The surface covered by the binder lay on the radical SAM core domain of 7,8-dihydro-6-hydroxymethylpterin dimethyltransferase from Methanocaldococcus jannaschii. It comprised a β-strand with backbone groups available for pairing, nonpolar side chains from the neighbouring helices, and a rim of polar and charged residues.

Target sequence: NHKSTTILANIDVTNRCNLNCPICFANANKSGKVYEPSFEDIKRMMENLRKEIPPTPAIQFAGGEPTVRSDLPELIKLARDMGFLHVQLATNGIKLKNINYLKKLKEAGLSTIYLQFDGISEKPYLVARGKNLLPIKQKVIENCKKVGFDSVVLVPTLVRGVNDNEVGGIIRYAAENVDVVRGINFQPVSFTGRVDEKTLLEGRITIPDFIKLVEEQTD

Starting minibinder, 74 residues: QNLDLSRFYREAVRAARDFARRRGILRIGGIAWDPVAELTYNRAEGTRQLTLTLRRDGRELRISIRQILTPAEQ

This is the structural model for those sequences.
């Protein structure tokens, strides 16, 4: 894509979350204010995206944790009815341990789940999320298999010294579950706000670093 | 100590190409996958992304890492 055209629009549908993570991309529950656009506000946002030339083809519901909204299935269905070709959800997955809820999202037209997935051991979850979420993540994958939802992307937040030793394990888990998992989007942690360049460069995992981790941690 | 952006880019391209070329396959738990590496740059967003597409018997797994570049790196 060589043009500045919106291919995927991200809509933050709430800043609420059912977790209080020490490391949170969305900065959920930490702003001191609740930001949750009405159903009608979100509808207008989607209508505007469909008025683009060309109409924006894909939408992702995100925020803090979108599944805390009781009307999320209706938002997904509305997006499909408006002609969005791909409707994606960025989620911590906690609500998806309920198989009937997952079925409801699938039936509403959900295309892809972007599932936070920081490792295959408990440590990354204890450090980054404040509790061991691994069993829940595994249950979500199991539920996807049971309902035939076959488009999950694992999204590990990659933090040096926390889960950089789990890159190979995450890849192996995805490869063992390719009937459900389509990919892995490794997200190196980035500092929000202003940080000096030296601190940023010393703490991040670069693409060459990542390649070495893959080589070291796979056969 | 200014980061040489041309050198940094060349190192990333070389590493990705060498990874795919040198091995010809990537073994995951003893099971062989055919890797294809692609490195892309989004100037408007200031990001660089590596995508490894692994293929085996008609199945595909896509692995990506996206790096937000500092102003100096852009």
């Amino acid at each position: 894509n060589h043009k500045s055209t919106t291919i995927l629009a991200n809509i933050d549908v709430t800043n609420r979350c059912n977790l209080n993570c020490p490391i949170c991309f969305a900065n959920a529950n930490k702003s001191g204010k609740v930001y949750e656009p009405s159903f009608e506000d979100i509808k207008r946002m989607m209508e505007n995206l469909r008025k683009e030339i060309p109409p924006t083809p894909a939408i992702q519901f995100a925020g803090g944790e979108p599944t805390v909204r009781s009307d999320l299935p209706e938002l997904i269905k509305l997006a499909r009815d408006m002609g969005f070709l791909h409707v994606q959800l960025a989620t911590n997955g906690i609500k998806l341990k309920n198989i009937n809820y997952l079925k409801k999202l699938k039936e509403a037209g959900l295309s892809t789940i972007y599932l936070q997935f920081d490792g295959i051991s408990e440590k990354p979850y204890l450090v980054a999320r404040g509790k061991n979420l691994l069993p829940i993540k595994q249950k979500v994958i199991e539920n996807c298999k049971k309902v035939g939802f076959d488009s999950v992307v694992l999204v590990p937040t990659l933090v040096r010294g926390v889960n950089d030793n789990e890159v190979g394990g995450i890849i192996r888990y995805a490869a063992e579950n390719v009937d459900v998992v389509r990919g892995i989007n490794f997200q190196p942690v980035s500092f929000t706000g202003r940080v000096d360049e030296k601190t940023l460069l010393e703490g991040r995992i670069t693409i060459p670093d990542f390649i070495k981790l893959v080589e070291e941690q796979t056969d | 100590q200014n980061l040489d952006l041309s050198r940094f880019y060349r190192e990333a391209v070389r590493a990705a190409r060498d990874f795919a070329r040198r091995r010809g396959i990537l073994r995951i738990g003893g099971i062989a996958w055919d890797p294809v590496a692609e490195l892309t740059y989004n100037r408007a967003e200031g990001t660089r992304q590596l995508t490894l597409t692994l293929r085996r018997d008609g199945r595909e797994l896509r692995i990506s890492i996206r790096q937000i570049l500092t102003p100096a790196e852009q």

All structures and judgements of binding described here came from prediction, and none was measured.

In the starting model, the binder's fifth strand paired with the target backbone through Arg62 and Ser64, while Leu61, Ile63 and Ile65 lay against the adjoining hydrophobic surface. Binder residues 27 to 30 met the target around Asp219, and the first helix rested on target Thr206, Pro208 and Ile211. Below, residues numbered above 74 belong to the target, and the rest to the binder unless stated otherwise. A script made each variant from the best design so far, termed the parent.

The variant combining Ile28Val and Ile63Met was inferior to the starting design by the score. Val28, in the second strand, kept the contacts with target Ile171, Arg172 and Ala175. Met63 still met Ile171, Ile184 and Phe186 but no longer Phe210, and Trp33 lost Ala175. A smaller side chain and a more flexible one may have filled this hydrophobic patch less well, although their effects could not be separated.

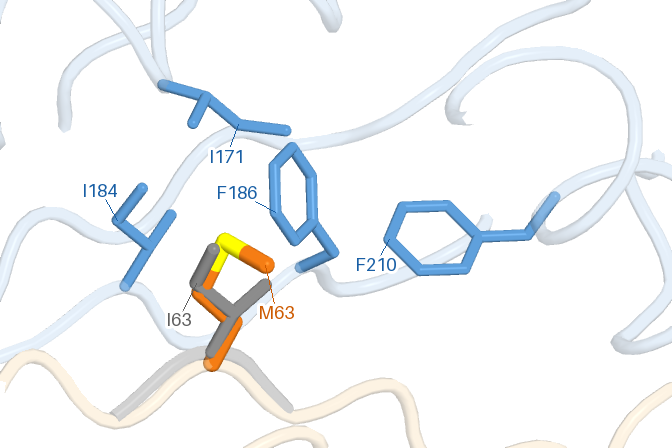
Ile63Met is shown with target Ile171, Ile184, Phe186 and Phe210, with the old side chain in gray, the new one in orange and target residues in blue. Each close-up shows one of several predicted models, with close polar atoms joined by dashes; some don't hold up in repeat predictions, and the text doesn't count them.

Arg62Asn with Ile63Leu scored about level with the parent. Asn62 preserved the pairing with target Arg182 and Ile184, as was reasonable for hydrogen bonds made by the main chain. Leu63 retained Ile171 and Ile184 but gave up Phe186 and Phe210, suggesting some latitude in how that site was filled.

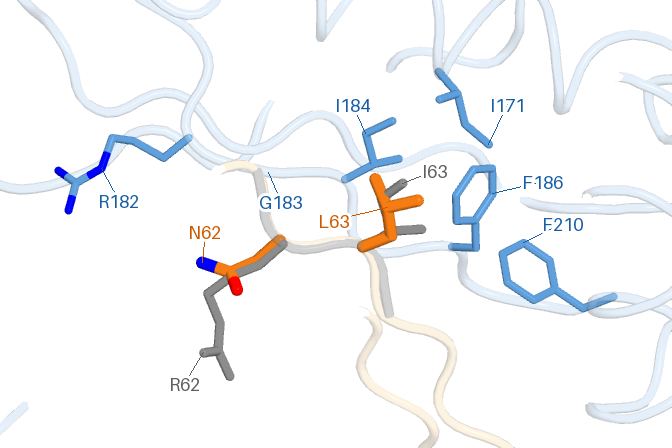
Ile63Leu and Arg62Asn are shown with target Ile171, Arg182, Ile184, Phe186 and Phe210.

Together, Leu26Met, Ser64Thr and Ile65Thr left the score essentially unchanged. In the second strand, Leu26 had only grazed target Val214 and Thr218, whereas methionine settled against Thr218. Thr64 reproduced the hydrogen bonds of serine. Thr65 lost Pro188 but stayed against Phe186 and Phe210 and hydrogen-bonded to the Phe186 backbone, exchanging a nonpolar contact for a polar one.

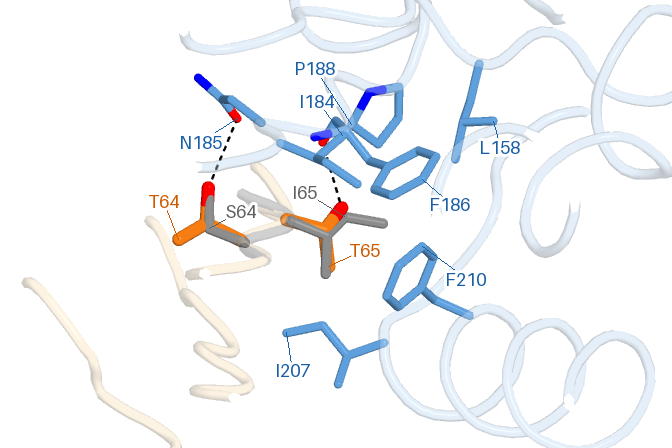
Ile65Thr and Ser64Thr appear beside target Ile184, Asn185, Phe186, Pro188 and Phe210.

A variant carrying Ala15Met, Ser64Lys and Glu73Tyr was also comparable to the parent. Helix residue 15 shifted from target Ile211 to Pro208, and Lys64 kept the strand pairing while resting against Asn185 instead of hydrogen-bonding to it. The salt bridges from Glu73 to Arg204 and from Arg22 to Glu215 disappeared, which implied that neither was essential.

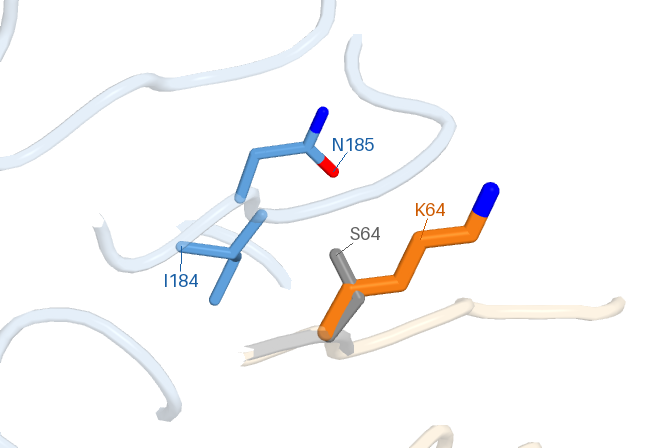
Ser64Lys is shown next to target Ile184 and Asn185.

Leu26His, Trp33Val and Arg48Met gave a variant that was inferior by the score. Valine, in the third strand, lacked the reach of tryptophan and left target Ala175 and Val178, while Met48, in the fourth, remained on Ile207. His26 bonded to the Asp219 backbone, but Arg27 lost its own pairing there and Ile28 left Ile171. Either the missing indole or the disturbed second strand could have accounted for the decline.

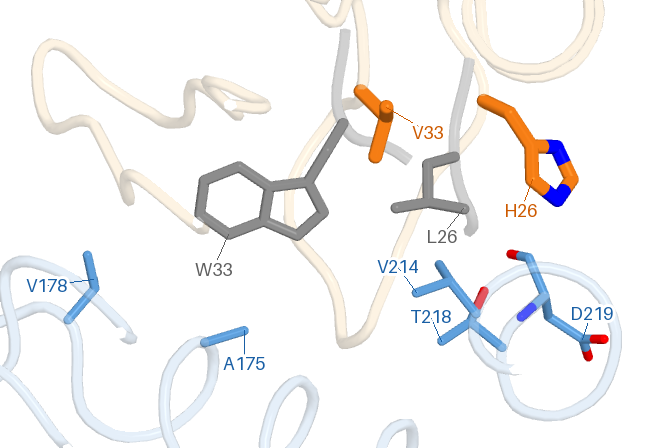
Leu26His and Trp33Val are shown with target Ala175, Val178, Val214, Thr218 and Asp219.

Leu26Met and Ser64Thr, applied as a pair, were slightly superior by the score and were carried forward. Met26 again made the firmer contact with target Thr218, plausibly through its longer reach. Thr64 kept the bonds to Ile184, Asn185 and Phe186 while adding a β-branch, which generally suits a strand. Since these edits had been neutral alongside Ile65Thr, that substitution may have carried a small cost.

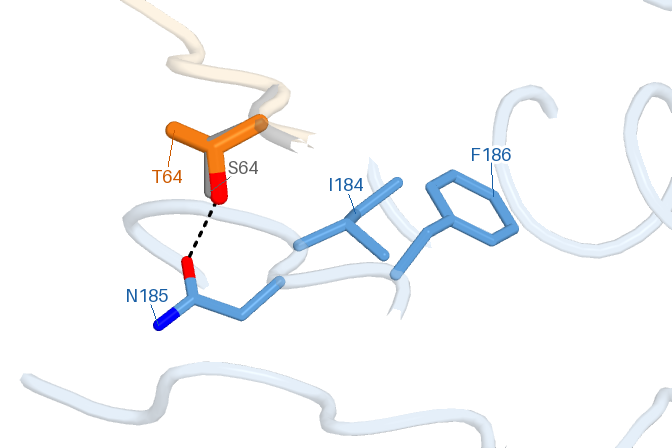
Ser64Thr is drawn alongside target Ile184, Asn185 and Phe186.

The variant with Phe19His, Met26Phe and Tyr41Arg was superior by the score and became the parent. Phe19 had covered target Ile211, Val214 and Glu215, whereas histidine made no lasting contact. Other residues took over that helix face: Phe26 reached Val214 as well as Thr218, Leu5 met Ile211, and the Ser6 backbone bonded to Glu215. Residue 41 had no persistent contact before or after. The gain may have reflected this reseating of the binder's amino terminus, even though Arg22 lost its salt bridge and Asp4 approached the like-charged Glu215, but no single edit could be credited.

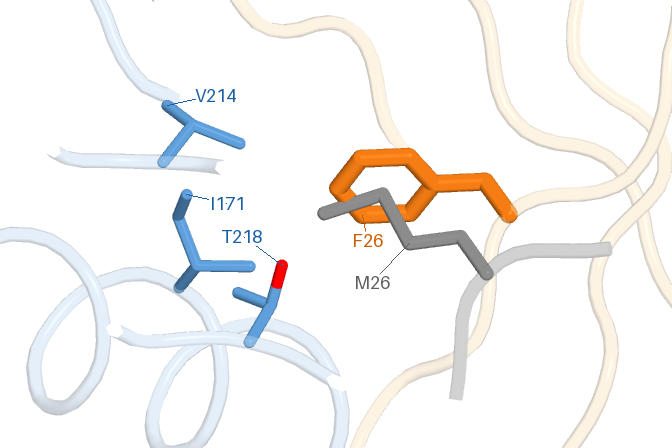
Met26Phe is shown with target Ile171, Val214 and Thr218.

Little difference in score followed from Phe26Leu, Arg62Asp and Ile63Phe. Leu26 withdrew from target Val214 and only brushed Thr218. Asp62 maintained the backbone pairing despite the reversed charge, and Phe63 met Ile171 and Ile184 but not Phe186. New contacts from Leu61 to Val181 and Arg182 may have offset the losses.

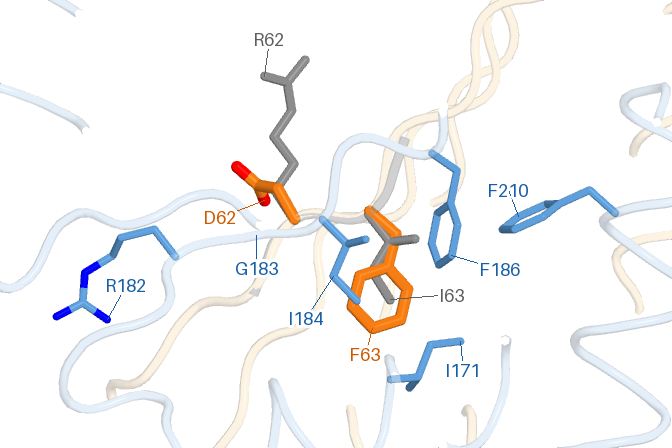
Ile63Phe and Arg62Asp appear with target Ile171, Arg182, Ile184, Phe186 and Phe210.

Arg17Pro, Phe26Met and Ile31Val produced a slightly superior variant by the score, and all were retained in the new parent. Met26 kept target Thr218 and released Val214, while loop residue 17 and third-strand residue 31 had no stable target contact in either form. The contacts did not explain the improvement, though proline may have stiffened the loop.

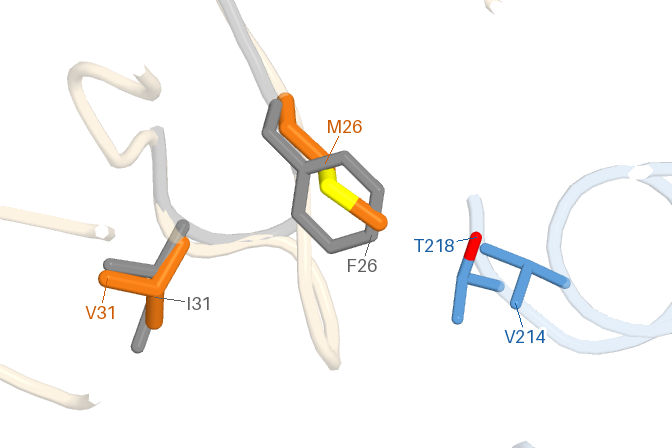
Phe26Met and Ile31Val are shown with target Val214 and Thr218.

Against this parent, Asn2Asp, Ala44Glu and Ile65Thr scored about the same. Of the loop residues, Asp2 stayed clear of the interface and Glu44 merely skimmed the target's Ser4. Thr65 again traded Pro188 for a hydrogen bond to the Phe186 backbone, while Ile68 lost its bond to Arg204 and Arg59 gained contact with Asp179.

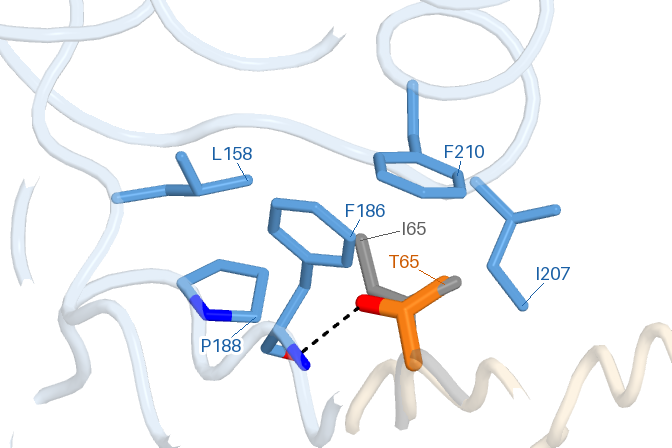
Ile65Thr is shown among target Leu158, Phe186, Pro188, Ile207 and Phe210.

The combination of Ala16Asn, Val36Ile and Gly46Pro was neither superior nor inferior by the score. These positions, in a loop and the third and fourth strands, did not engage the target before or after editing. Arg27 and Gly29 lost their bonds to Asp219, perhaps balanced by new contacts that included Thr40 with the target's His2 and Leu61 with Arg182.

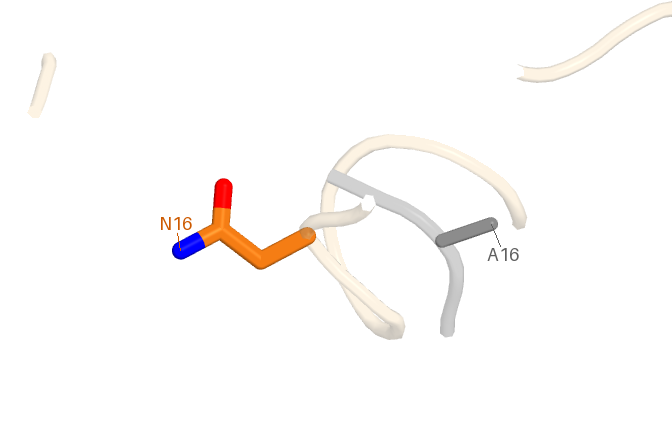
Ala16Asn is shown with the old binder laid onto the new pose and no target residue near enough to draw.

With Ala12Glu, Met26Leu and Val31Ile, the design was inferior to its parent by the score. Neither helix residue 12 nor strand residue 31 made steady contact with the target, but the shorter Leu26 retained only a marginal touch on Thr218. This was the evident loss at the interface, although indirect effects of the other edits remained possible.

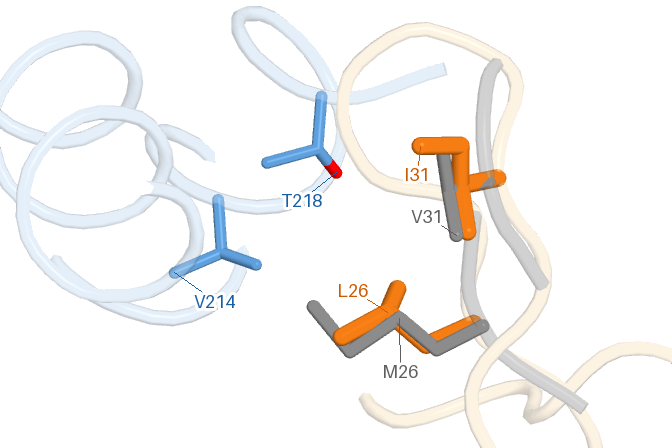
Met26Leu and Val31Ile are drawn with target Val214 and Thr218.

Ala16Asn paired with Thr47Ser roughly matched the parent. Both positions, in a loop and the fourth strand, remained outside the interface. As in the earlier Asn16 variant, Arg27 and Gly29 let go of target Asp219, suggesting that these particular bonds were dispensable.

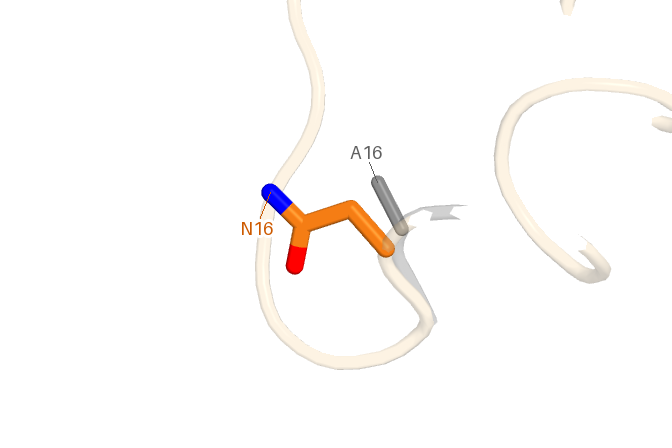
Ala16Asn is shown with no target residue close enough to be drawn.

The score was likewise steady for Ala12Glu, Val31Ile and Ala44Glu. None of these residues held a target contact, although the backbone bonds to Asp219 shifted from Gly29 and Gly30 toward Arg27. Because Ala12Glu and Val31Ile were tolerated here, Met26Leu became the likelier cause of the earlier decline. That inference depended on context, since leucine had replaced Phe26 without net cost in another combination.

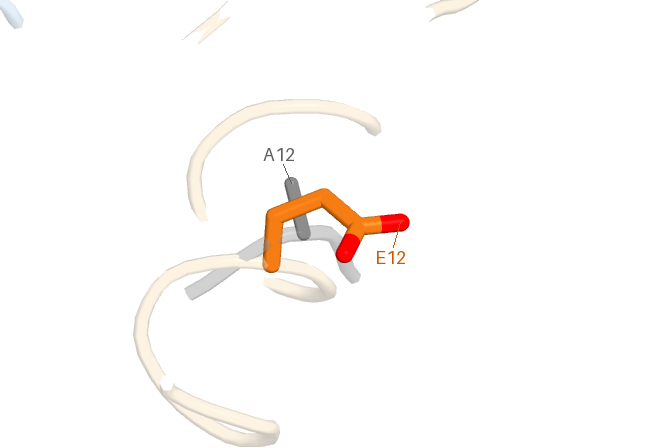
Ala12Glu is shown without target residues, none being within drawing range.

Leu5Asn, Arg48Leu and Ile63Phe yielded a variant that was far inferior by the score. Leu5 had rested on target Ile211, whereas the polar Asn5 only glanced off Lys212, and neighbouring Ser6 lost its hydrogen bonds to Glu215. Leu48 kept Ile207, and Phe63 kept Ile171, Ile184 and Phe186. As Phe63 had been tolerated before, loss of the first helix's hydrophobic anchor was the most plausible explanation, though it was not tested alone.

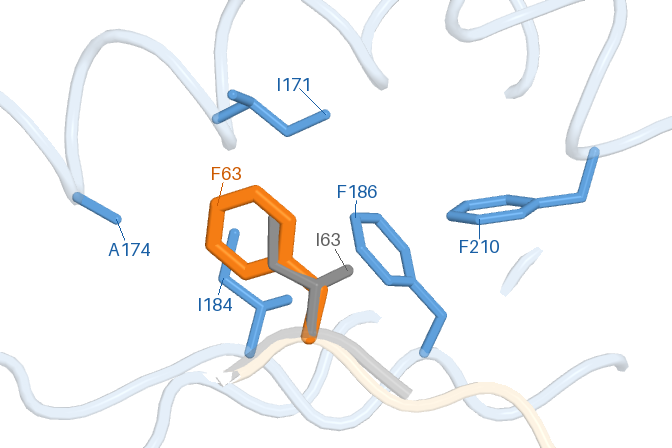
Ile63Phe is shown among target Ile171, Ala174, Ile184, Phe186 and Phe210.

A variant bearing Gln49Arg and Ile65Thr was on a par with the parent. Fourth-strand residue 49 stayed at the fringe of target Ile207 with either side chain. Thr65 once more bonded to the Phe186 backbone and lost Pro188, its methyl group presumably helping to preserve contact with Phe186 and Phe210.

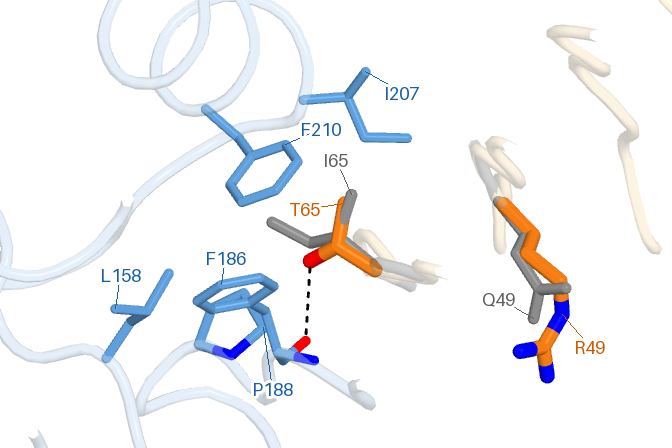
Ile65Thr and Gln49Arg appear with target Phe186, Pro188, Ile207 and Phe210.

Glu60Trp, Ile65Trp and Thr70Glu together were far inferior by the score. The binder could not be placed reliably, so no new contacts could be assigned. In the parent, Glu60 and Thr70 had scarcely reached target Arg182 and Arg204, respectively, whereas Ile65 had fitted against Phe186, Pro188 and Phe210. An indole there may have been too bulky to permit strand pairing, but the other edits could also have contributed.

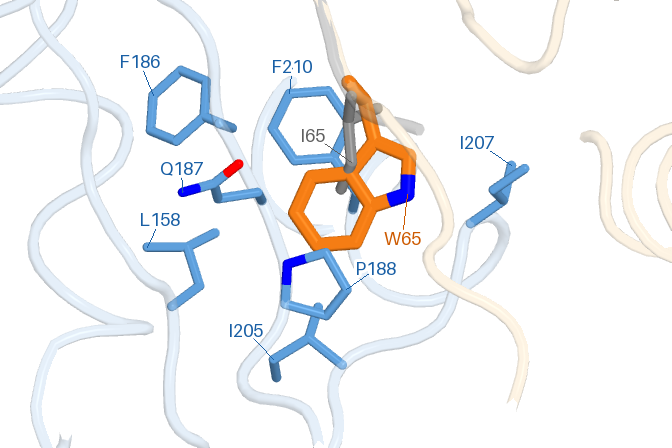
Ile65Trp is drawn with target Leu158, Phe186, Pro188, Ile207 and Phe210.

Gly29Ser with Ile65Thr brought no appreciable change in score, and the parent was kept. Ser29 preserved the loop's bond to target Asp219, which required only its backbone. Thr65 hydrogen-bonded to Phe186 and retained nonpolar contact with Phe210 alone, again consistent with a polar bond compensating for reduced packing.

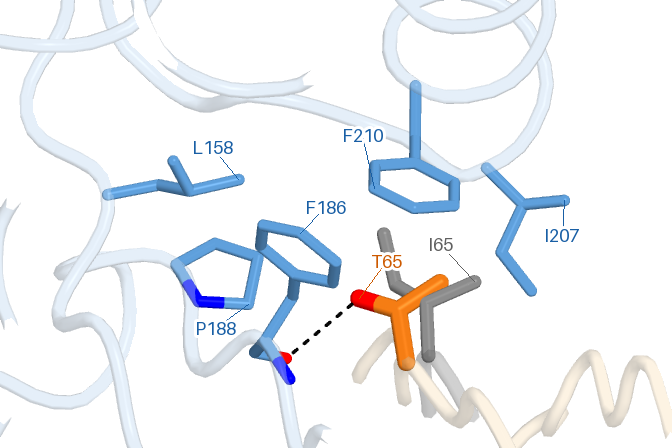
Ile65Thr is shown beside target Leu158, Phe186, Pro188, Ile207 and Phe210.

The best design overall therefore carried Arg17Pro, Phe19His, Leu26Met, Ile31Val, Tyr41Arg and Ser64Thr. It was far superior to the start by the score, and its interface was predicted with confidence.

Final sequence: QNLDLSRFYREAVRAAPDHARRRGIMRIGGVAWDPVAELTRNRAEGTRQLTLTLRRDGRELRITIRQILTPAEQ

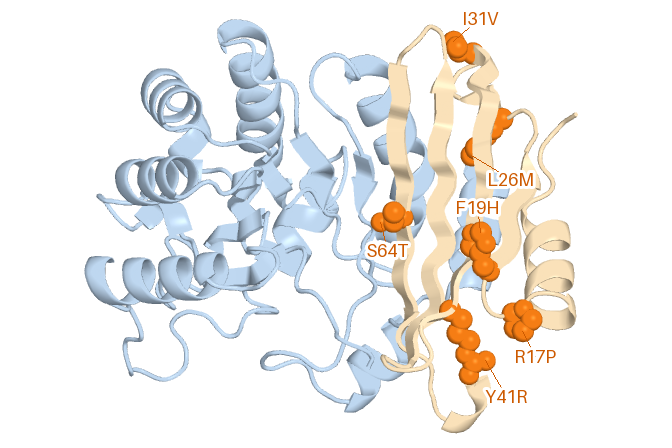
The whole final complex is shown with the target in pale blue, the binder in pale orange and the side chains that differ from the start as orange spheres.

For this target, the predictions favored a binder strand paired with Arg182, Ile184 and Phe186 and flanked by hydrophobic side chains. Binder positions 62 and 64 paired through their backbones and accepted varied residues, with threonine at 64 also bonding to Asn185. Leu61 covered Ala174 and Ala175. No variant replacing Ile63 improved on its parent, although leucine and, in one setting, phenylalanine were tolerated. Position 65 suited a compact, β-branched residue, with threonine nearly equivalent to isoleucine.

Around that strand, the predictions favored nonpolar cover of the target helices: Leu5, Tyr9 and Leu50 around Ile211, Ile28 on Ile171, and Trp33 on Ala175. Position 26 appeared best served by a side chain able to reach Thr218, such as methionine or phenylalanine. The rim salt bridges and individual bonds to Asp219 seemed to matter less. The edits to avoid for predicted binding, each inferred from a variant with several changes, were a polar residue at position 5, tryptophan at 65, shrinking Trp33, histidine or a return to leucine at 26, and Ile28Val combined with Ile63Met.